# Binding along the strand edge of a Mycolicibacterium STAS domain

A tyrosine, the only one in its chain, sits on a helix beside an exposed β-strand in this STAS domain-containing protein from Mycolicibacterium. Helix and strand form the site for a 91-residue minibinder.

Target: MRSSIILVTVTGEVDAANALTLSSYVENEMETTSRLIVDLRSLEFFGTQGFSILHRINVMCSRFAVNWVLLAGTEADRVLHICDPDGGLPVADTMEDAIAAVTRPPRNHLRLVPD

Starting binder: SNKKYYVTIIIPINFSKKDKIPDGMILVLEQEVDLNDPDITIDDLKKAFKKEEKELFKKYKIPKKLQKKIEKQVEDVLKKVKLDELKKFLN

Modelled complex:
């Protein structure tokens, strides 16, 4: 079992030109970690194609049993409002909440929930 | 506890304007942090990232104008890194 904890902070601009490269890097990191915090609060721009990155991260974290959470910030929140209105992605509001989220046991061991 | 902790800063870079570097690159800076060390400080982390910046700027021949922007972005990100909160992972 991987026990590494990775805080990935992205700054600058995420758009169609660099989104795939970013996604590929984060996916490779999942093979070596069990806990991941993706912090997008410092982004200057996050295009709507960036949502496919977040969705892909969510799928791969489930596949590799990685506890992960997103700190969205203003730019990513705008995209999430459009693309994830039902809140399917694990989002935290503060770094403290994000840390707590990735260090807790999965909630499914607290109740019998099909999923 | 010998758990490894990483602080990774990713900077998407658009060099397509006047540079010959292909569009779509990201610059990745990553530092392993021993959160079990009660004496480790944010200044230690800043020094490590500064050293890594210099190495990457030389390796990828980053133009000096962009170096200044990246240094500012890294510094601004590091102001948000709260090592005390990260150390709580050990509880």
């Amino acid at each position: 079992m991987r026990s590494s904890i990775i805080l990935v902070t992205v700054t600058g601009e995420v758009d169609a030109a660099n989104a795939l490269t970013l996604s590929s890097y984060v996916e490779n990191e999942m093979e070596t970690t069990s806990r991941l915090i993706v912090d997008l609060r410092s982004l200057e721009f996050f295009g709507t194609q960036g949502f496919s990155i977040l969705h892909r991260i969510n799928v791969m974290c489930s596949r590799f049993a990685v506890n992960w959470v997103l700190l969205a910030g203003t730019e990513a929140d705008r995209v999430l409002h459009i693309c994830d209105p039902d809140g399917g992605l694990p989002v935290a509001d503060t770094m403290e909440d994000a840390i707590a989220a990735v260090t807790r046991p999965p909630r499914n061991h607290l109740r019998l929930v099909p999923d | 506890s010998n758990k490894k902790y990483y602080v990774t800063i990713i900077i998407p870079i658009n060099f397509s304007k006047k540079d010959k570097i292909p569009d779509g690159m990201i610059l990745v800076l990553e530092q392993e942090v021993d959160l079990n060390d009660p004496d480790i400080t944010i200044d230690d982390l800043k020094k490590a990232f500064k050293k890594e910046e210099k190495e990457l700027f030389k390796k990828y021949k980053i133009p000096k104008k962009l170096q200044k922007k990246i240094e500012k972005q890294v510094e601004d990100v590091l102001k948000k890194v709260k090592l005390d909160e990260l150390k709580k992972f050990l509880n």

All structures and outcomes here are computational predictions, judged at the interface, and none is a measurement.

The binder's first strand pairs with the target's strand from Ile5 to Thr11. Its second strand lies against the tyrosine, target Tyr25, and its third helix reaches target Ile99. Each step swaps binder residues in the incumbent, the best design so far.

## The paired strands and their flanks

Is the combination of Y6F and F89Y predicted to be beneficial, detrimental or neutral? Neutral, so the starting design stays. Without its hydroxyl, the ring at binder position 6 keeps its backbone pairing and its contact with target Ile6, though it leaves target Ser4. In the third helix, the binder's new Tyr89 rests on target Ile99 as phenylalanine did.

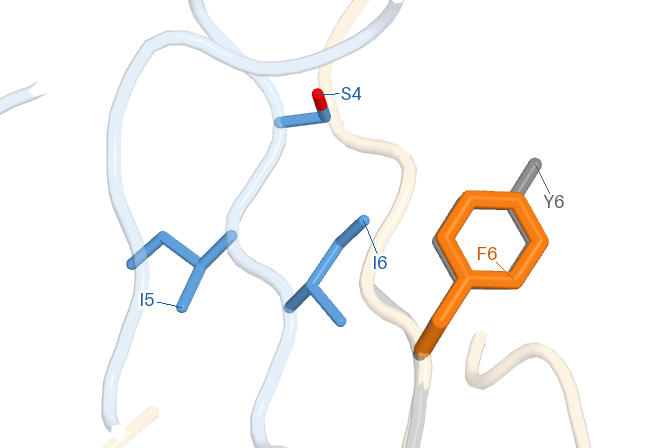
Y6F beside target Ser4, Ile5 and Ile6, with the old side chain gray, the new one orange and target residues blue. Each close-up shows one of several predicted models, with close polar atoms joined by dashes; the text counts only contacts that most of the models share.

True or false: Y5M with I26Y would boost predicted affinity. False; it goes down, and both swaps are dropped. Binder Tyr5 lies against target Ile5, while Ile26, on the second strand, lies against target Thr21 and Tyr25. The variant cannot be placed reliably on the target, so there are no new contacts to tell which swap is responsible.

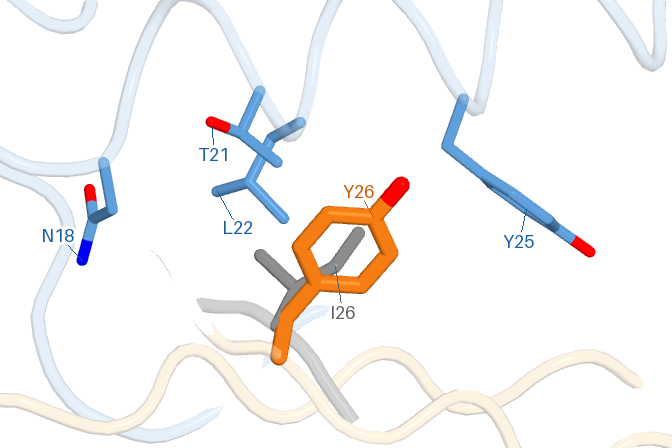
I26Y near target Asn18, Thr21, Leu22 and Tyr25.

Would K3E, I10V and F89Y together be expected to raise or lower binding? Raise it, most likely, and all three enter the incumbent. Binder Lys3, in a loop before the first strand, sits near the like-charged target Arg35; glutamate forms a salt bridge there. The smaller binder Val10 keeps its backbone pairing and target Tyr25 but loses target Val8 and Leu22. Binder Tyr89 stays on target Ile99. The charge reversal is a plausible cause, though it is not isolated.

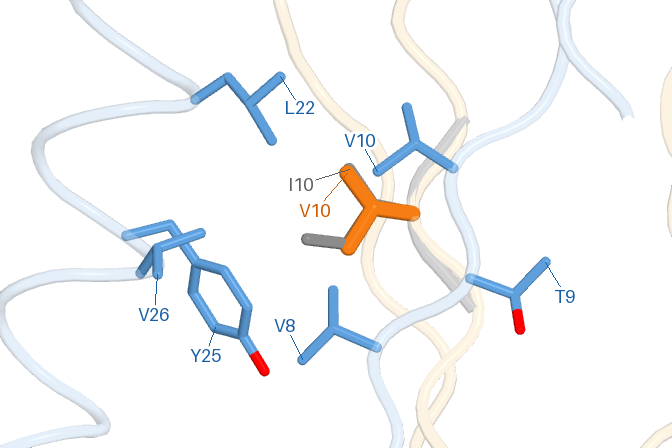
I10V among target Val8, Val10, Leu22 and Tyr25.

## The binder's helices and the middle of the sheet

Which label fits the predicted effect of E55K: beneficial, detrimental or neutral? Neutral, and the swap is not kept. Position 55 lies in the binder's first helix, where neither glutamate nor lysine holds a contact with the target. Its charge apparently has no partner across the interface.

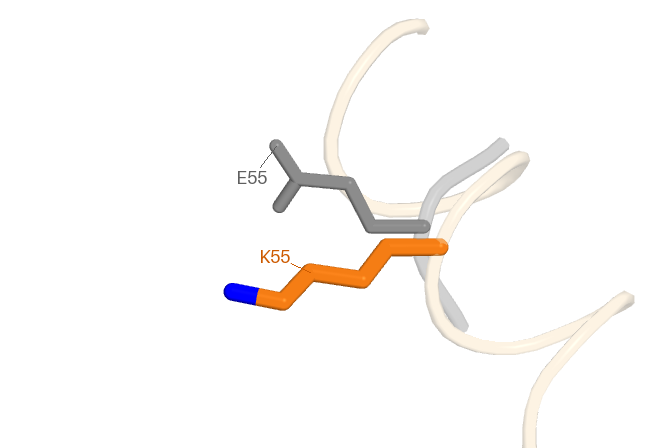
E55K, with no target residue close enough to be drawn.

True or false: T8V with L86W would strengthen predicted binding. True, by a large margin, and both are carried forward. Valine at binder position 8 keeps threonine's backbone bonds and its contacts with target Val8 and Tyr25, trading a hydroxyl for a methyl in nonpolar surroundings. In the third helix, binder Leu86 reaches only target Ile99, whereas tryptophan also spans target Ile5 and Leu7. Binder Leu90 joins in against target Ile5. Both swaps could bury more hydrophobic surface, and this step cannot divide the credit.

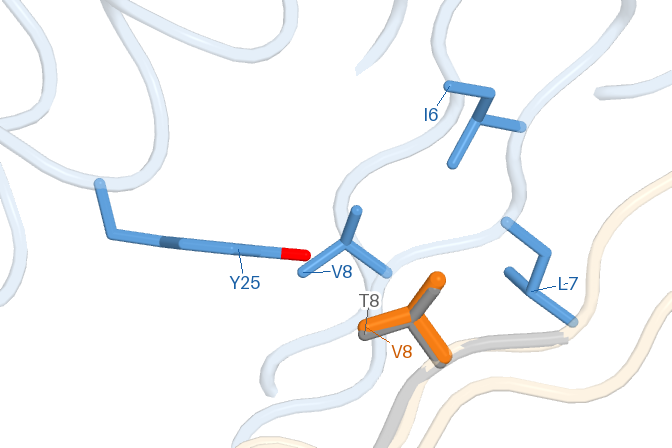
T8V beside target Ile6, Leu7, Val8 and Tyr25.

Relative to the incumbent, would E3D with V28A raise or lower predicted binding? Neither, so the incumbent stands. The shorter binder Asp3 still bridges to target Arg35, though glutamate's hydrogen bond to target Ser3 is gone. On the second strand, binder Ala28 still touches target Tyr25. Both positions seem to tolerate shortening when their main contacts survive.

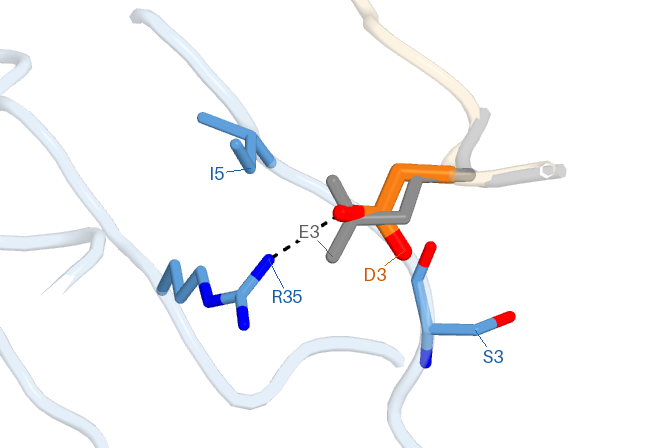
E3D near target Ser3, Ile5 and Arg35.

Is V10I with W86L expected to be beneficial, detrimental or neutral? Detrimental, and the pair is discarded. Isoleucine at binder position 10 adds contacts with target Val8 and Leu22, but leucine at 86 gives up target Ile5 and Leu7, retaining only Ile99. The uncovered hydrophobic patch is the natural suspect.

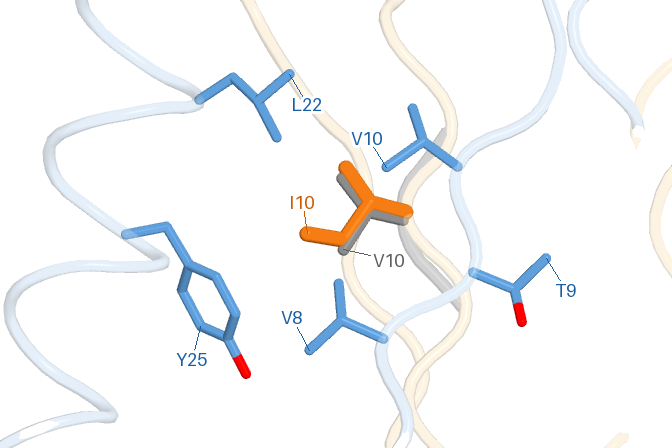
V10I beside target Val8, Val10, Leu22 and Tyr25.

True or false: V10I alone would boost predicted affinity. False; affinity stays level, and valine remains. The binder's isoleucine again reaches target Val8 and Leu22, so extra contacts need not bring a gain. Because this swap is neutral by itself, the previous loss points to W86L and supports the value of tryptophan there.

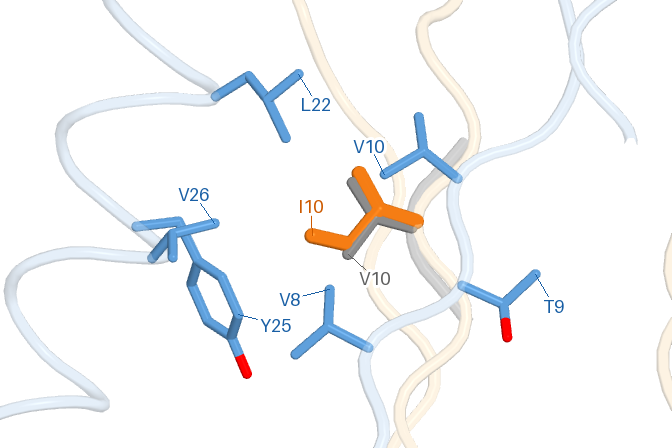
V10I alone, near target Val8, Leu22, Tyr25 and Val26.

## The face around target Tyr25 and Glu29

Would I9R with I26L be expected to raise or lower binding? Lower it sharply, and neither is kept. Binder Ile9 only grazes target Thr9 and Thr11. Arginine instead lies by target Ile6 and Tyr25, bridges to Glu29 and pairs with the backbone of Leu7, suggesting that the strands have slipped out of register. In the shifted pose, binder Leu26 keeps target Tyr25 but loses Thr21, and binder Glu3 loses target Arg35. A new salt bridge may be poor compensation for a displaced interface.

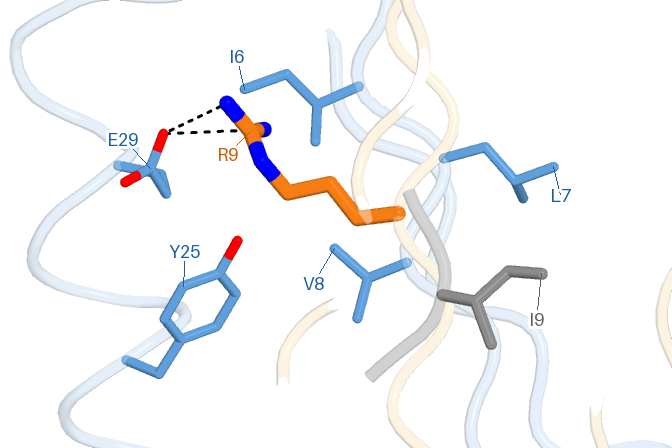
I9R with the old binder laid onto the new pose, near target Ile6, Leu7, Tyr25 and Glu29.

How should the predicted effect of E30R be labelled: beneficial, detrimental or neutral? Beneficial, and it joins the incumbent. Glutamate at position 30, on the binder's second strand, faces the equally negative target Glu29. Arginine turns that repulsion into a salt bridge. The swap acts alone, so charge complementarity is a well-supported explanation, even though binder Glu3 loses its hydrogen bond to target Ser3.

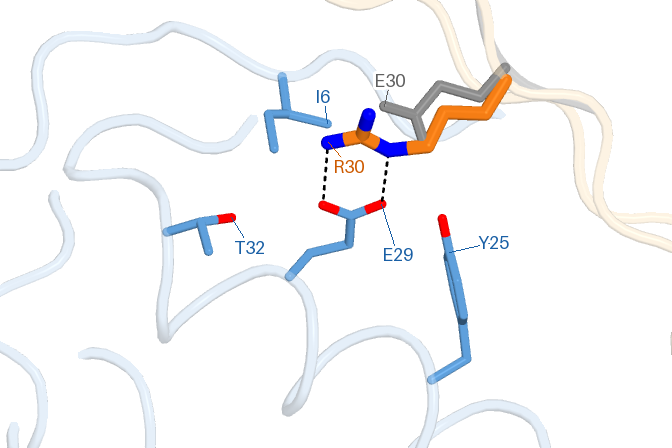
E30R near target Ile6, Tyr25, Glu29 and Thr32.

True or false: I11Y, P12N and I26L would together improve predicted affinity. False; it falls steeply, and the incumbent holds. Binder Tyr11 meets target Thr11 as isoleucine did. Binder Pro12, at the end of the first strand, nestles against target Val10, Glu13 and Asn18; asparagine keeps Asn18 and forms backbone bonds to Thr11 and Glu13. Binder Leu26 adds target Leu22, but binder Val10 loses it, and binder Gly24 loses its backbone bond to target Ala17. Losing proline's rigid fit may matter, although no single swap can be blamed.

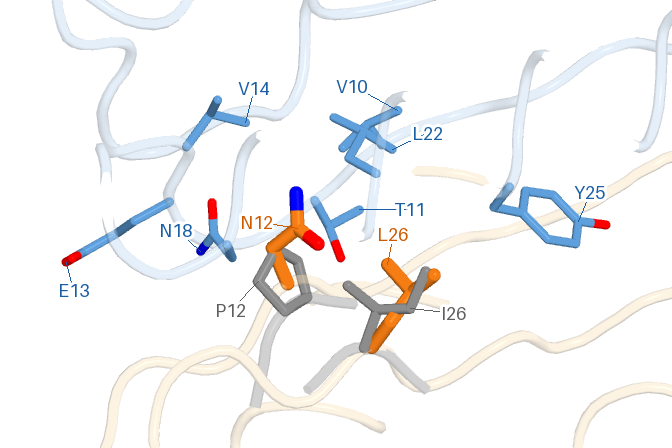
P12N and I26L among target Val10, Thr11, Glu13, Asn18, Leu22 and Tyr25.

Would N2S with V10L raise or lower expected binding? Neither, and they are set aside. Binder Asn2, in the opening loop, only brushes target Ser3, and serine makes no lasting contact. Binder Leu10 keeps the strand pairing and exchanges target Leu22 for Val8. Binder Ile26 gains target Asn18 and Leu22, while binder Pro12 loses target Glu13 and Asn18. These rearrangements appear to balance out.

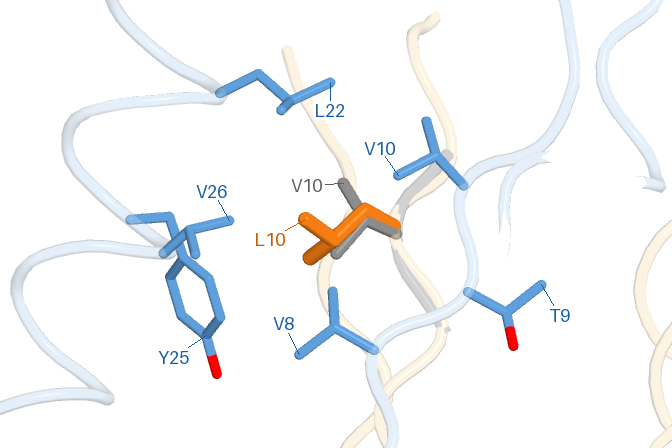
V10L beside target Val8, Val10, Leu22 and Tyr25.

## The ends of the strands and the nearby loops

Is Y6F on its own predicted to be beneficial, detrimental or neutral? Neutral, so tyrosine stays in the incumbent. The binder's phenylalanine preserves the contacts with target Ser4 and Ile6 and the backbone bonds to Ile5 and Leu7. The hydroxyl seems dispensable.

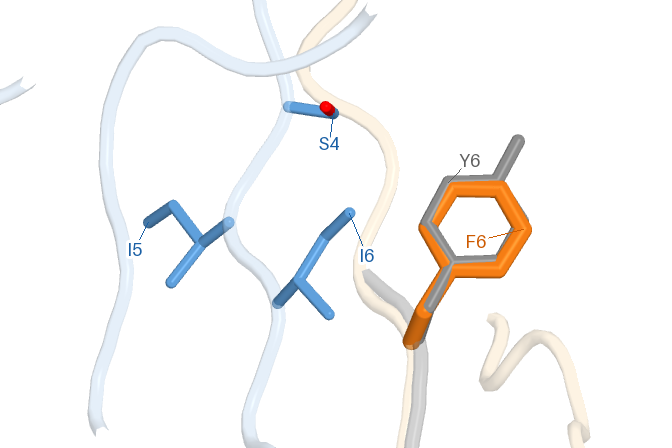
Y6F alone, beside target Ser4, Ile5 and Ile6.

True or false: K4W with I11H would tighten predicted binding. False; it weakens, and both are dropped. At the start of the first strand, binder Lys4 pairs with the backbone of target Ser3 and Ile5, but tryptophan keeps only Ile5. Binder His11 replaces isoleucine's nonpolar contact with target Thr11 by a hydrogen bond. In the second helix, binder Val77 loses target Thr11 and binder Lys80 loses target Ser42. The pairing may loosen at either end.

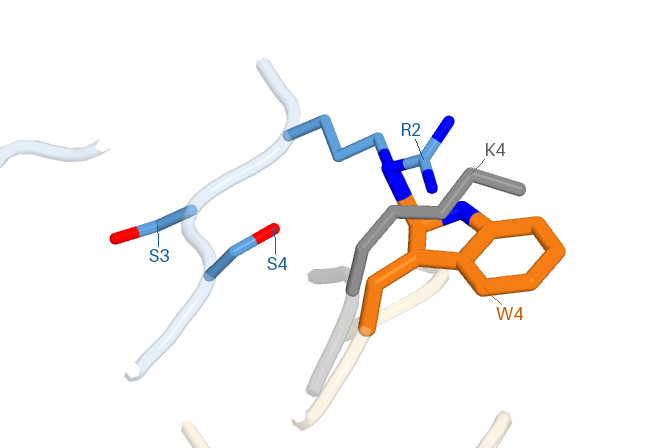
K4W near target Arg2, Ser3 and Ser4.

Relative to the incumbent, would E3Q with R30Y be expected to raise or lower binding? Lower it, most likely, so neither is adopted. Binder Glu3 bridges to target Arg35 and binder Arg30 to target Glu29, whereas their uncharged replacements hardly reach those partners. Binder Trp86 and Leu90 also lose target Ile5. The missing salt bridges are a likely cause, with their separate shares unknown.

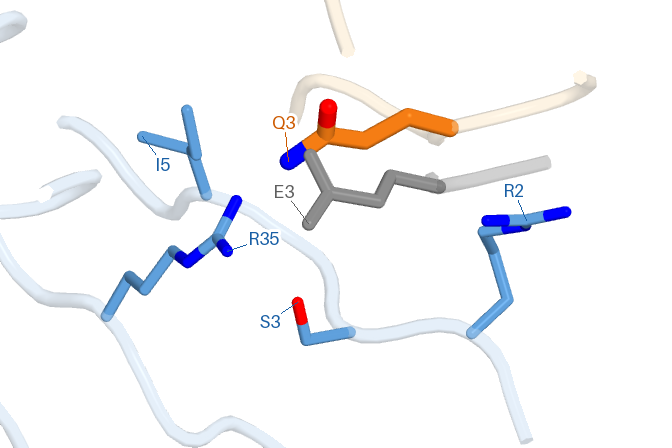
E3Q near target Arg2, Ser3, Ile5 and Arg35.

Beneficial, detrimental or neutral: what is predicted for K4E with R30M? Detrimental, and the incumbent is unchanged. Binder Glu4 retains lysine's backbone pairing and gains a salt bridge to target Arg2. Binder Met30, however, only skims target Tyr25 and Glu29. The new bridge, to a residue at the target's chain end, apparently cannot replace the one to Glu29.

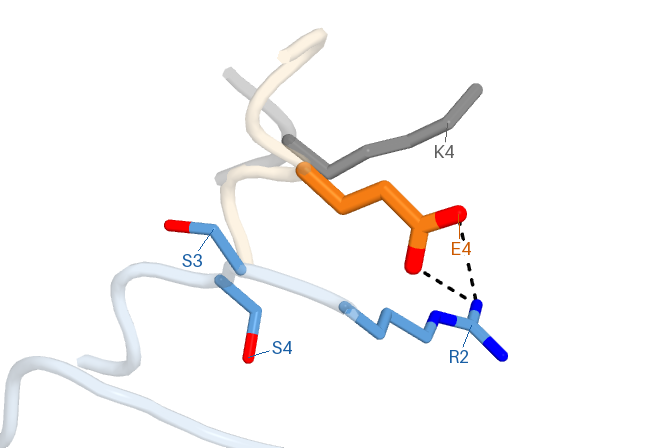
K4E beside target Arg2, Ser3 and Ser4.

True or false: G24P, V28I and R30E would boost predicted affinity. False; affinity goes down, and all three are discarded. Binder Gly24, in the loop before the second strand, uses its backbone to hydrogen-bond with target Ala17 and Thr21. Proline, which lacks an amide hydrogen, makes neither bond. Binder Ile28 stays on target Tyr25, while binder Glu30 again faces a like charge in target Glu29. That reversal undoes an earlier gain and probably accounts for at least part of the loss.

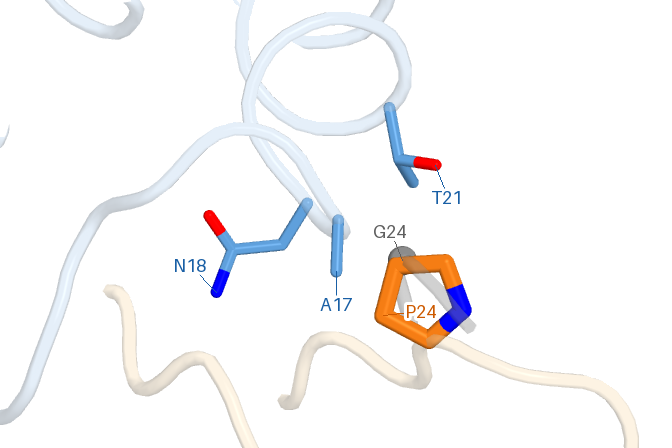
G24P near target Ala17, Asn18 and Thr21.

Would Y6I with N14K raise or lower predicted binding? Neither; it would likely stay about the same, and the pair is not kept. Isoleucine at binder position 6 makes the same contacts as tyrosine. In the loop after the first strand, binder Asn14 has no stable partner, whereas lysine bridges to target Glu13 and Asp15. Binder Ile11 and Pro12 meanwhile lose target Thr11 and Asn18, respectively, which may offset the new bridges.

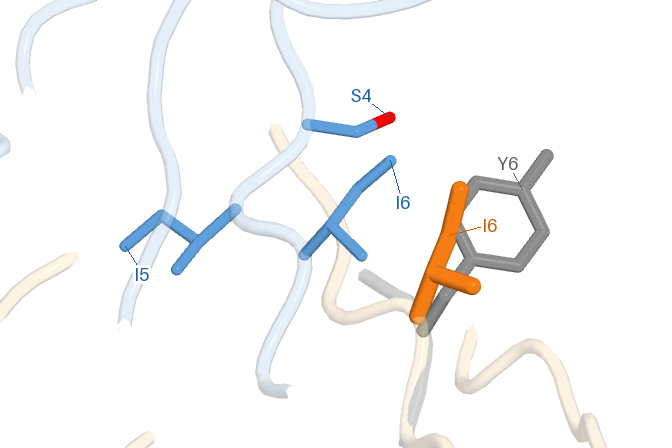
Y6I beside target Ser4, Ile5 and Ile6.

Which label suits the prediction for Y5F with Y6F: beneficial, detrimental or neutral? Beneficial, and both are kept. Binder Phe5 holds target Ile5, as tyrosine did, and also reaches Leu7, while binder Phe6 keeps its predecessor's contacts. Binder Val81 now touches target Leu7 too, and binder Lys80 gains a backbone hydrogen bond to target Arg41. Since Y6F alone is neutral in the same incumbent, Y5F probably supplies the gain, perhaps because a ring without a hydroxyl better suits this nonpolar patch.

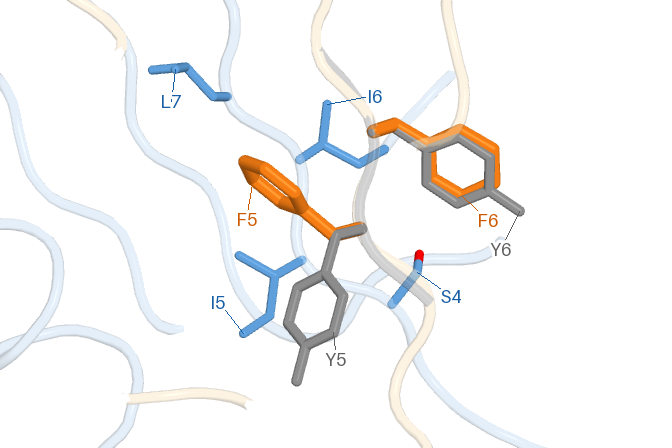
Y5F and Y6F beside target Ser4, Ile5, Ile6 and Leu7.

## What this target wants from a binder

The best design overall carries K3E, Y5F, Y6F, T8V, I10V, E30R, L86W and F89Y. Its interface is modelled with confidence, and its predicted binding is far better than that of the start.

Final binder: SNEKFFVVIVIPINFSKKDKIPDGMILVLRQEVDLNDPDITIDDLKKAFKKEEKELFKKYKIPKKLQKKIEKQVEDVLKKVKLDEWKKYLN

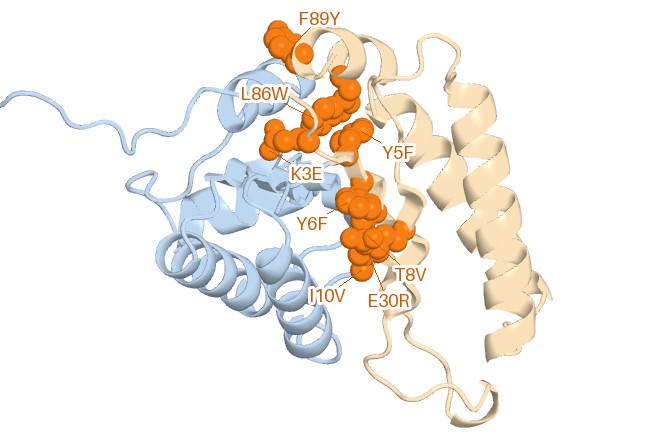
The final complex, with the target pale blue, the binder pale orange and side chains that differ from the start as orange spheres.

The predictions favor a strand paired in register with target Ser3 to Thr11, with hydrophobic side chains on both faces. On one face, binder Phe5 and the bulky Trp86 serve the patch formed by target Ile5, Leu7, Ile37, Met95 and Ile99. On the other, binder positions 8, 10, 26 and 28 gather around target Tyr25. Valine suits position 8, though it is never tested alone, and position 10 accepts valine, isoleucine or leucine. Position 6 takes tyrosine, phenylalanine or isoleucine.

At the margins, the predictions favor arginine at binder position 30 opposite target Glu29 and, less directly, an acidic residue at 3 opposite target Arg35. Salt bridges added from binder positions 4, 9 and 14 bring no net gain in the combinations tried.

They argue against shrinking binder Trp86 to leucine, removing the positive charge at 30 or disturbing the strand register. Binder Ile9, Ile11, Pro12, Gly24 and Ile26 are also safest left alone: every variant that changes them is predicted to bind less well, though always in company with other swaps.